# Designing a nanobody against a helical face of a YlxR domain-containing protein

A phenylalanine on a target helix gives this binding site its most distinctive feature: a flat, aromatic, greasy surface in a neighborhood otherwise rich in charged side chains. The target is a YlxR domain-containing protein from Chloroflexota, and the binder is a nanobody, a single antibody domain that makes contact mainly through three loops, CDR1, CDR2 and CDR3. Every structure and every effect on binding described here comes from a prediction model's scoring of the interface; nothing has been measured.

Target sequence: MYQTKHIPIRTCVGCGAKEPQKNFIKIIRTKEKSIVIKLNNISDKDKSEGRSVYLCRSFNCWTEAIKKGKIERNIKANLSDKDKIIISEYMAKYRL

Starting nanobody: QVQLQESGGGLVQAGGSLRLSCAASGISLSENIMAWYRQTPGKQRERIAIIINLGITSYVDSVKGRFTISRDDAKNTMYLQMNSLIPEDTAVYYCNLNPLARNPKVEFWGRGTQVTVSS

In silico complex, binder last:
């Protein structure tokens, strides 16, 4: 196949926007209980990643989601202060 | 434009305290990541304390328990309270701002303030 046919639509945990997953930052609680952040790609077939949420690449969505506990509820885990700082730094670099 | 101005450095005896200030203009601290770095001659600049817009802070082990980063949004000023100073704290201290909500996306630096701790 020479053409990509599908880009999954995801919902931002902060604002509820529905967009192609490539437009979001993905926050993953791994099965080892670590937090990993990545820009979404067109592949979402890795089922070993554990629970995840998506955020718009925007400061407001991150701020609202963390302030209201939305990330932690969806990944079923607490974010440490170090995790929150790392996510904020990632947002500073990759926001739109 | 954005400017960061440090103050409060100087000479202090070991065991003493100093409070550094970083006044910002042209940008609000409340929407950004702020940090203190320090540098001794011949070494890389080291981030020693960080504060994000949610008030969450982190410190390197060498200053944890002795230094406190804070900010006053009404004065648009960040602080570093430095207690129990030791000669190894001698360095130039830099204020850093990394934008989260506004352009430009490049980080900003103050010019630095010297802290010298005598034994």

Residues are numbered sequentially along each chain. The phenylalanine is the target's F59. In the starting model, the binder's N53, L100 and A101 pack against it, and N53 also hydrogen-bonds to the target's T63. Nearby, the binder's I50, I52 and I56 pack around the target's I85, while R47 forms a salt bridge with the target's E89. At the far edge, CDR3 reaches the target's R95. Each candidate below is made from the best design so far and replaces it only if it is predicted to bind better.

1. The first candidate carries E31D/L100V. In CDR1, E31 makes only a marginal contact with the target's F59. In CDR3, L100 packs on F59, M91 and A92, and its backbone hydrogen-bonds to R95. The pair is predicted to bind better and becomes the best design so far. D31 has no steady contact, and V100 keeps F59 and the backbone bond but gives up M91 and A92. Elsewhere, I33 gains F59 and loses E89, while the backbone of P99 gains a hydrogen bond to R95. The smaller valine may let CDR3 settle more closely around R95, but the two mutations are not separated.

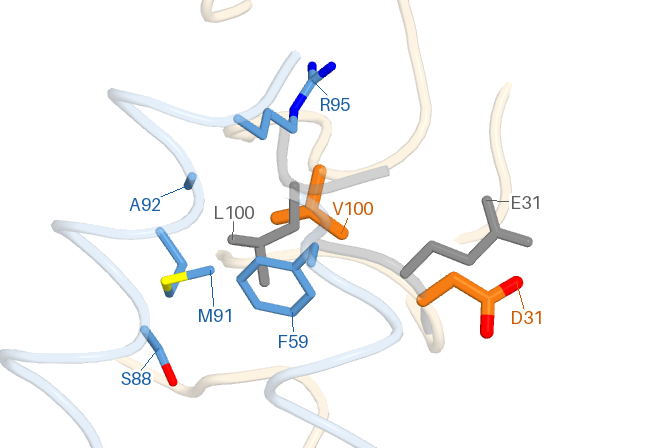
Close-up of L100V and E31D, with the old side chains gray, the new ones orange and the target's F59, S88, M91, A92 and R95 blue. The close-ups each come from a single predicted structure, whose polar contacts are dashed; the discussion ignores those that don't recur across predictions.

2. The next mutation is I52V, in CDR2. I52 packs on the target's I85 and S88, and valine is the same kind of side chain, one carbon smaller. This candidate is predicted to bind far worse, and the model finds no reliable placement for V52. A little lost greasy surface against I85 may contribute, though it hardly accounts for so large a drop.

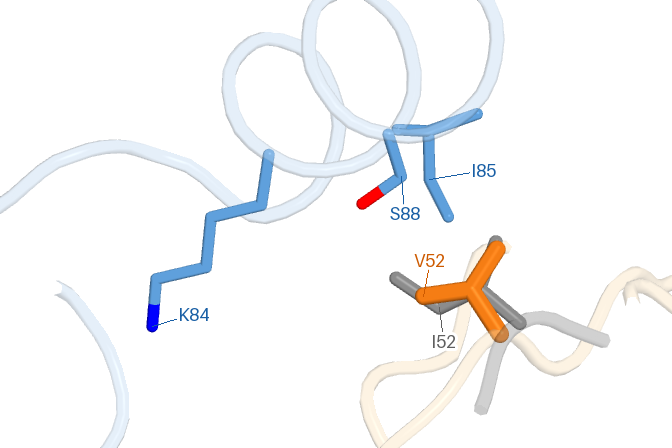
Close-up of I52V beside the target's K84, I85 and S88.

3. P99I changes a CDR3 residue whose backbone hydrogen-bonds to the target's R95. The candidate is a much poorer predicted binder, with its interface no longer confidently modelled. Isoleucine also has a backbone, so the contact alone does not explain the result; the loss of proline's rigid ring, which restrains the loop, is a possible cause.

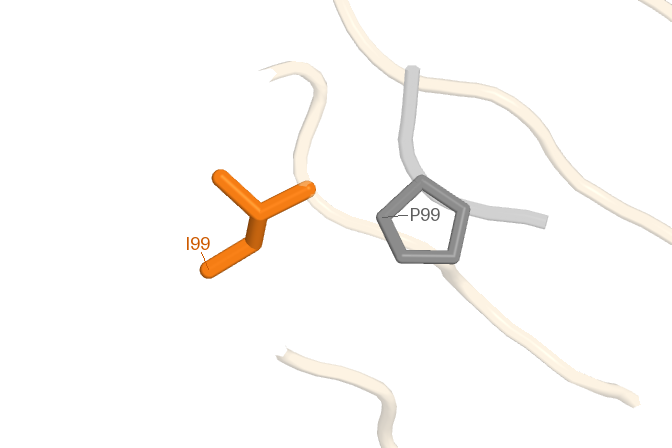
Close-up of P99I, where no target residue is close enough to be drawn.

4. I33L swaps one greasy CDR1 side chain for another of equal size but different branching. I33 packs on the target's F59 and S88. The candidate is predicted to bind much more weakly, and L33 has no dependable position in the model. Perhaps the space between F59 and S88 suits isoleucine's shape better than leucine's.

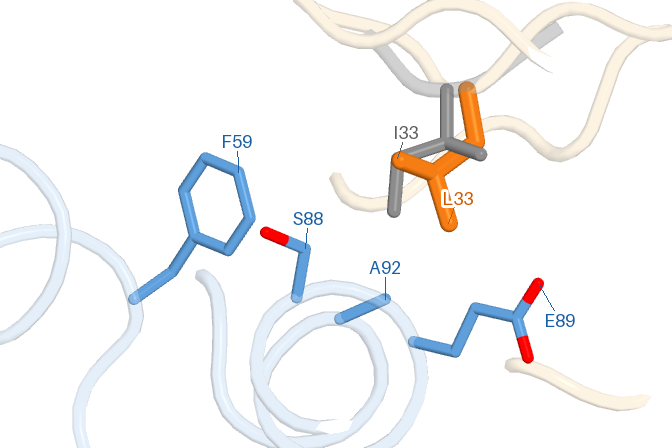
Close-up of I33L with the target's F59, S88, E89 and A92.

5. Two mutations come together in I56L/V100Q. I56, in CDR2, packs on the target's D81, K84 and I85; V100, in CDR3, packs on F59 and hydrogen-bonds to R95 through its backbone. Predicted binding is far worse, and neither new side chain can be placed with confidence. Glutamine's polar group is probably a poor partner for F59, but the pairing leaves the share of each mutation unknown.

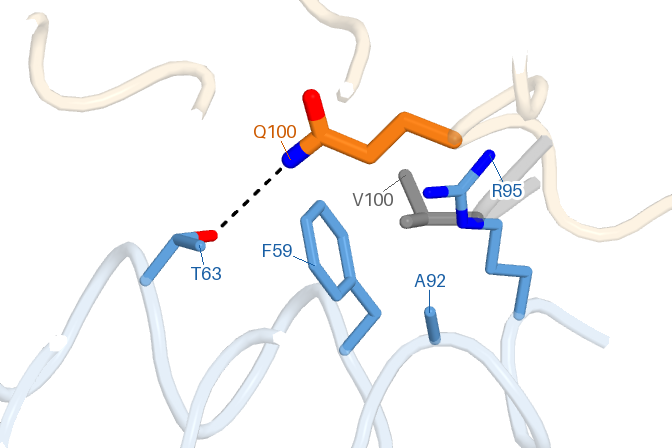
Close-up of V100Q with the target's F59, T63, A92 and R95.

6. The candidate S58G/R102I alters CDR2 and CDR3 at once. S58 only grazes the target's I85, while R102 hydrogen-bonds to R95 through its backbone. The result is a far poorer predicted binder without a trustworthy arrangement at the interface. The listed contacts do not explain this, since neither original side chain does much at the target and isoleucine retains a backbone. The mutations cannot be told apart.

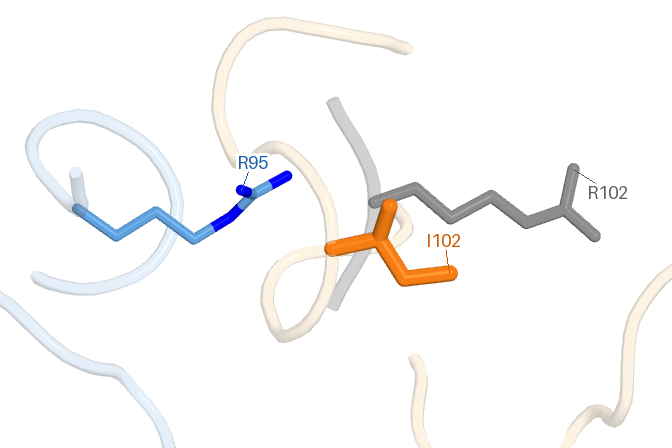
Close-up of R102I, laid onto the earlier design's pose, with the target's R95.

7. P99V returns to the proline whose backbone bonds to the target's R95, this time with a smaller branched side chain than isoleucine. It too is predicted to bind far worse, again without a settled pose. The shared feature of the two replacements is the absence of proline's ring, which fits the idea that a restrained loop matters here.

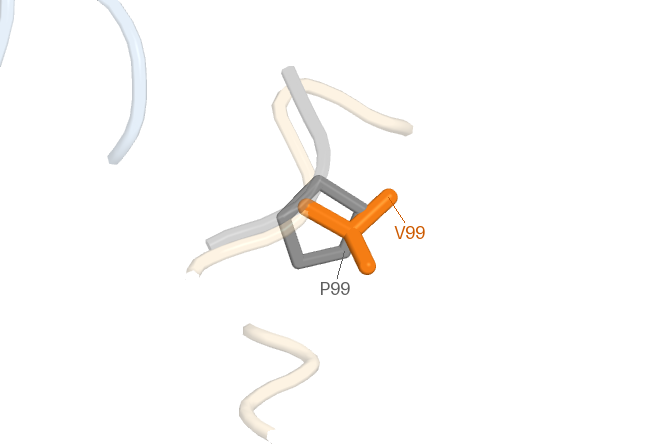
Close-up of P99V, where no target residue is close enough to be drawn.

8. T57V replaces a CDR2 threonine that lies at the margin of the target's I85. Valine has a similar size but no hydroxyl group. The candidate is predicted to bind about as well as the best design so far, which is kept. V57 makes the same slight contact with I85, so the hydroxyl probably contributes little.

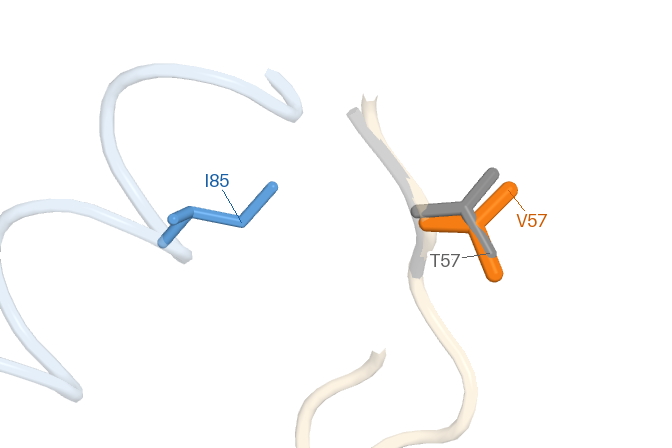
Close-up of T57V beside the target's I85.

9. L54Q/S58K puts two polar side chains into CDR2. L54 packs on the target's I66 and K67, and S58 sits lightly against I85. Predicted binding falls sharply, and the model cannot fix either new residue in place. Glutamine is less suited than leucine to greasy I66, and a lysine at 58 adds positive charge near the target's own lysines, K82 and K84. Either could be to blame, or both.

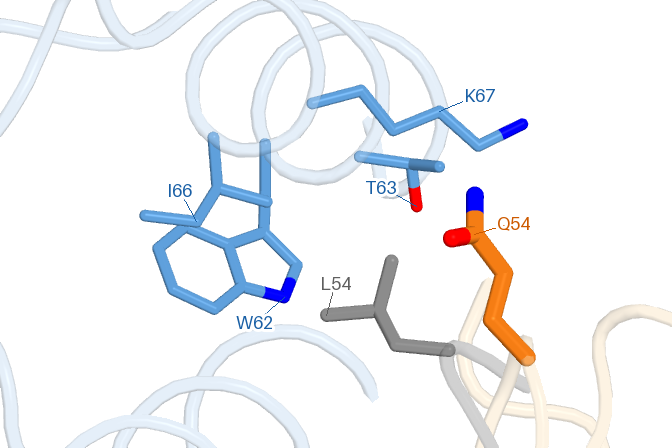
Close-up of L54Q, laid onto the earlier design's pose, with the target's W62, T63, I66 and K67.

10. I50Y exchanges a compact CDR2 side chain for a large aromatic one. I50 packs on the target's I85 and E89. This candidate is predicted to bind far more weakly, and Y50 gains no confident contacts. Tyrosine's bulk is the likely problem in a spot that isoleucine already fills.

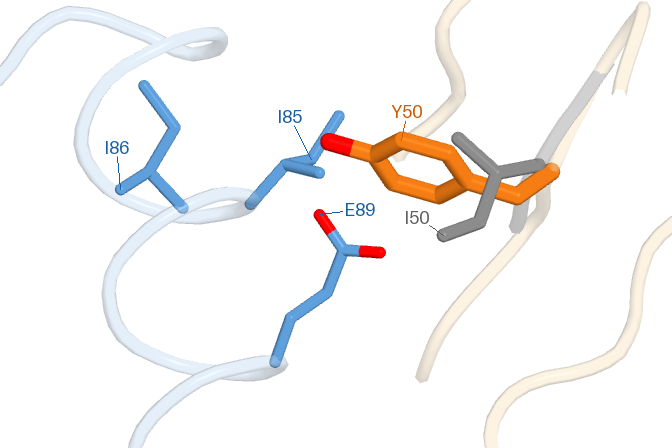
Close-up of I50Y, laid onto the earlier design's pose, with the target's I85, I86 and E89.

11. S58D places an acid where a small, neutral serine just reaches the target's I85. The candidate is predicted to bind far more tightly and becomes the best design so far. D58 now packs on I85, and I33 regains contact with E89. Negative charge probably suits this edge of the target, where K82 and K84 flank I85.

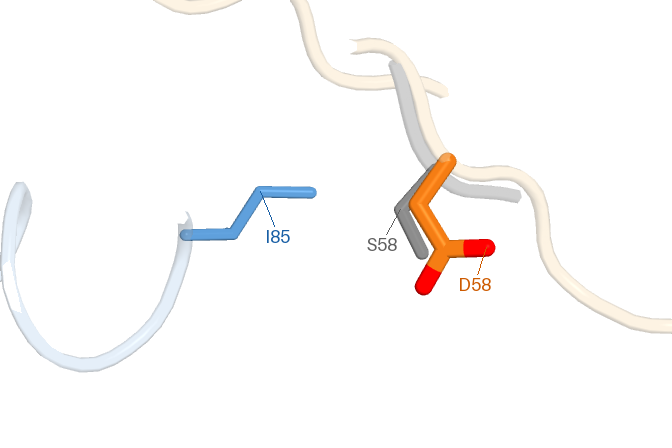
Close-up of S58D beside the target's I85.

12. K105Y concerns a CDR3 lysine whose side chain hydrogen-bonds to the backbone of the target's K93 and R95 and packs on R95. The candidate is a far poorer predicted binder. Y105 packs on K93 instead, and the hydrogen bonds are gone. Their loss is the likeliest reason, with the new packing too little to make up for it.

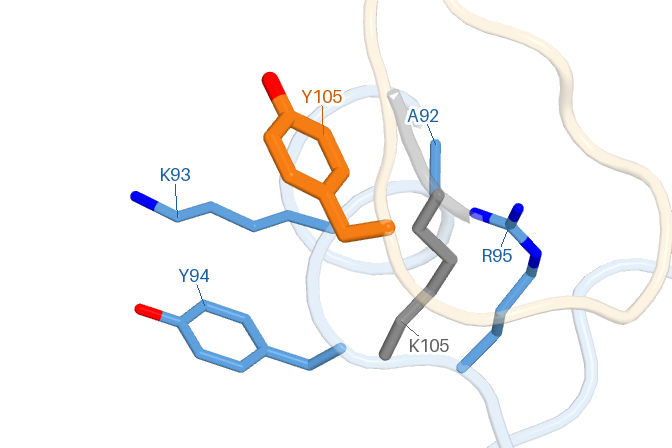
Close-up of K105Y with the target's A92, K93, Y94 and R95.

13. N53F turns a polar CDR2 residue into a large aromatic one. N53 packs on the target's F59 and hydrogen-bonds to T63. The candidate is predicted to bind better and becomes the best design so far. F53 covers F59, W62, T63 and I66, while D58 gains packing on K82. There are costs: I33 loses F59, I50 loses E89, L54 loses I66, and the binder's K64 comes near the like-charged K82. The broad greasy and aromatic contact probably outweighs them and the lost hydrogen bond.

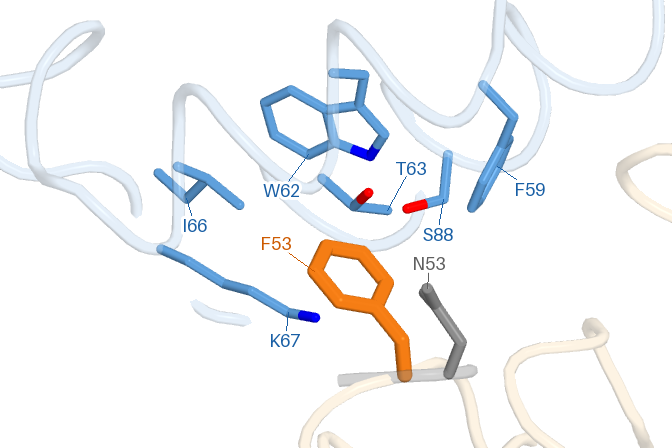
Close-up of N53F with the target's F59, W62, T63, I66, K67 and S88.

14. D31N/I56V removes a charge in CDR1 and trims a side chain in CDR2. D31 lies just within reach of the target's F59; I56 packs on D81, K84 and I85. Predicted binding is essentially unchanged, so the best design so far stands. N31 keeps the same faint contact, and V56 holds D81 and I85 but drops K84. The simplest reading is that neither change matters much, although opposing effects could cancel.

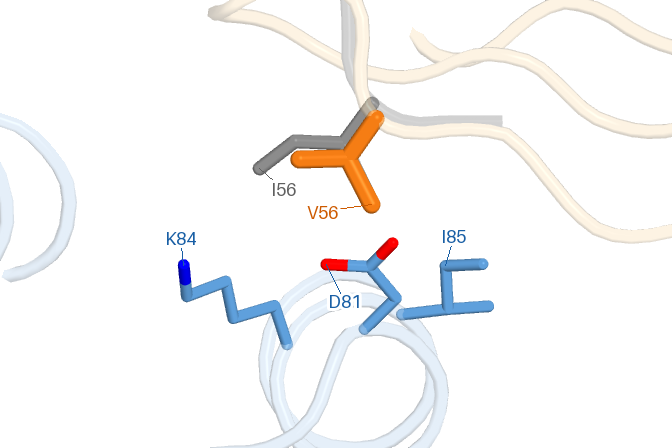
Close-up of I56V with the target's D81, K84 and I85.

15. L54Y/D58M makes two more changes in CDR2. L54 packs on the target's K67, while D58 packs on K82 and I85 and forms a salt bridge with K82. The candidate is predicted to bind worse. Y54 still packs on K67 and M58 still packs on K82 and I85, but the salt bridge disappears, as does K105's hydrogen bond to the backbone of K93. K64 also moves away from K82. Uncharged methionine cannot replace aspartate's attraction to K82, a likely cause, though Y54 may also play a part.

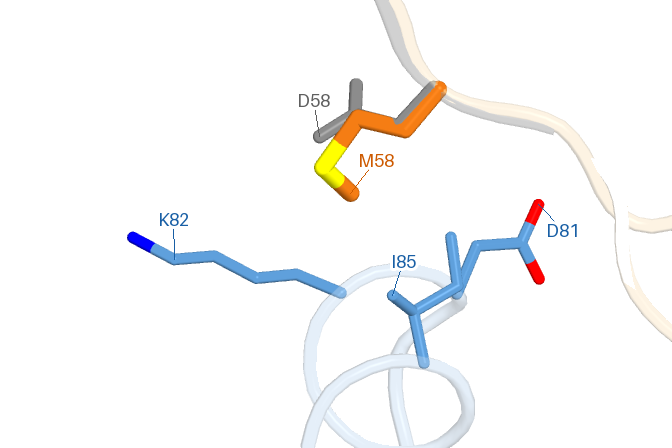
Close-up of D58M with the target's D81, K82 and I85.

16. A101G removes the small side chain of a CDR3 residue that touches the target's R95 only lightly. The candidate is predicted to bind more weakly. G101 gains a backbone-to-backbone hydrogen bond with A92, and I50, F53 and V100 pick up packing on E89, K67 and A92 respectively. Against this, P99 and R102 lose their backbone bonds to R95, and K105 loses its bond to the backbone of K93. Glycine's flexibility may let the loop drift from R95.

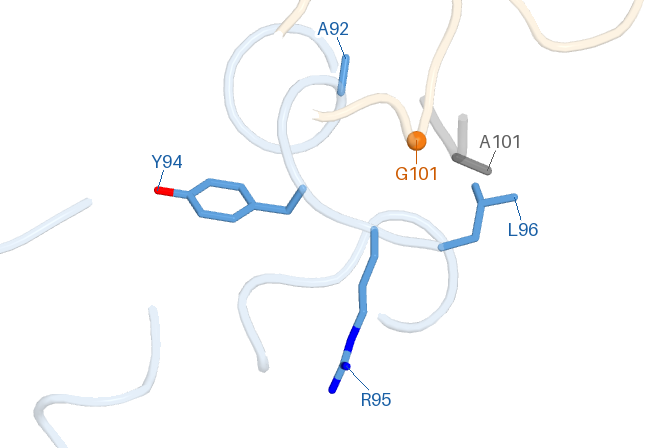
Close-up of A101G with the target's A92, Y94, R95 and L96.

The overall best is therefore the candidate from paragraph 13, which carries E31D, L100V, S58D and N53F and is predicted to bind far better than the starting nanobody.

Final design: QVQLQESGGGLVQAGGSLRLSCAASGISLSDNIMAWYRQTPGKQRERIAIIIFLGITDYVDSVKGRFTISRDDAKNTMYLQMNSLIPEDTAVYYCNLNPVARNPKVEFWGRGTQVTVSS

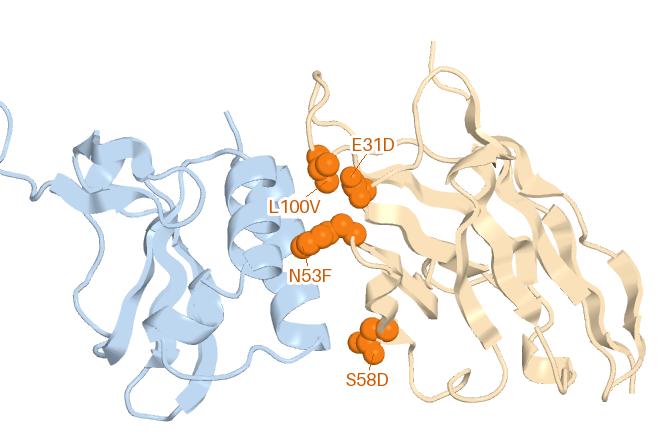
The whole final complex, with the target pale blue, the binder pale orange and the side chains that differ from the start shown as orange spheres.

What does this target want from a binder? Around F59, W62, T63 and I66, the predictions favor a large aromatic side chain at position 53. Around I85, they favor isoleucine at 50 and 52: tyrosine is too much at the first, and even valine falls short at the second. Isoleucine is also preferred over leucine at 33, beside S88 and E89. Position 56 seems more forgiving, since valine appears tolerated there, while leucine was tried only alongside another change.

Charge matters at the lysine-rich edge. Aspartate at 58 is clearly favored over serine, and the weaker results with glycine, lysine and methionine agree, though each came with a second mutation. At the R95 end, the predictions favor keeping P99, A101 and the hydrogen-bonding lysine at 105. Valine at 100 belongs to an improved pair, so its own value is unproven, as are the separate roles of 54 and 102. The things to avoid are added bulk at 50, a loosened CDR3, and the loss of K105's hydrogen bonds to the target's backbone.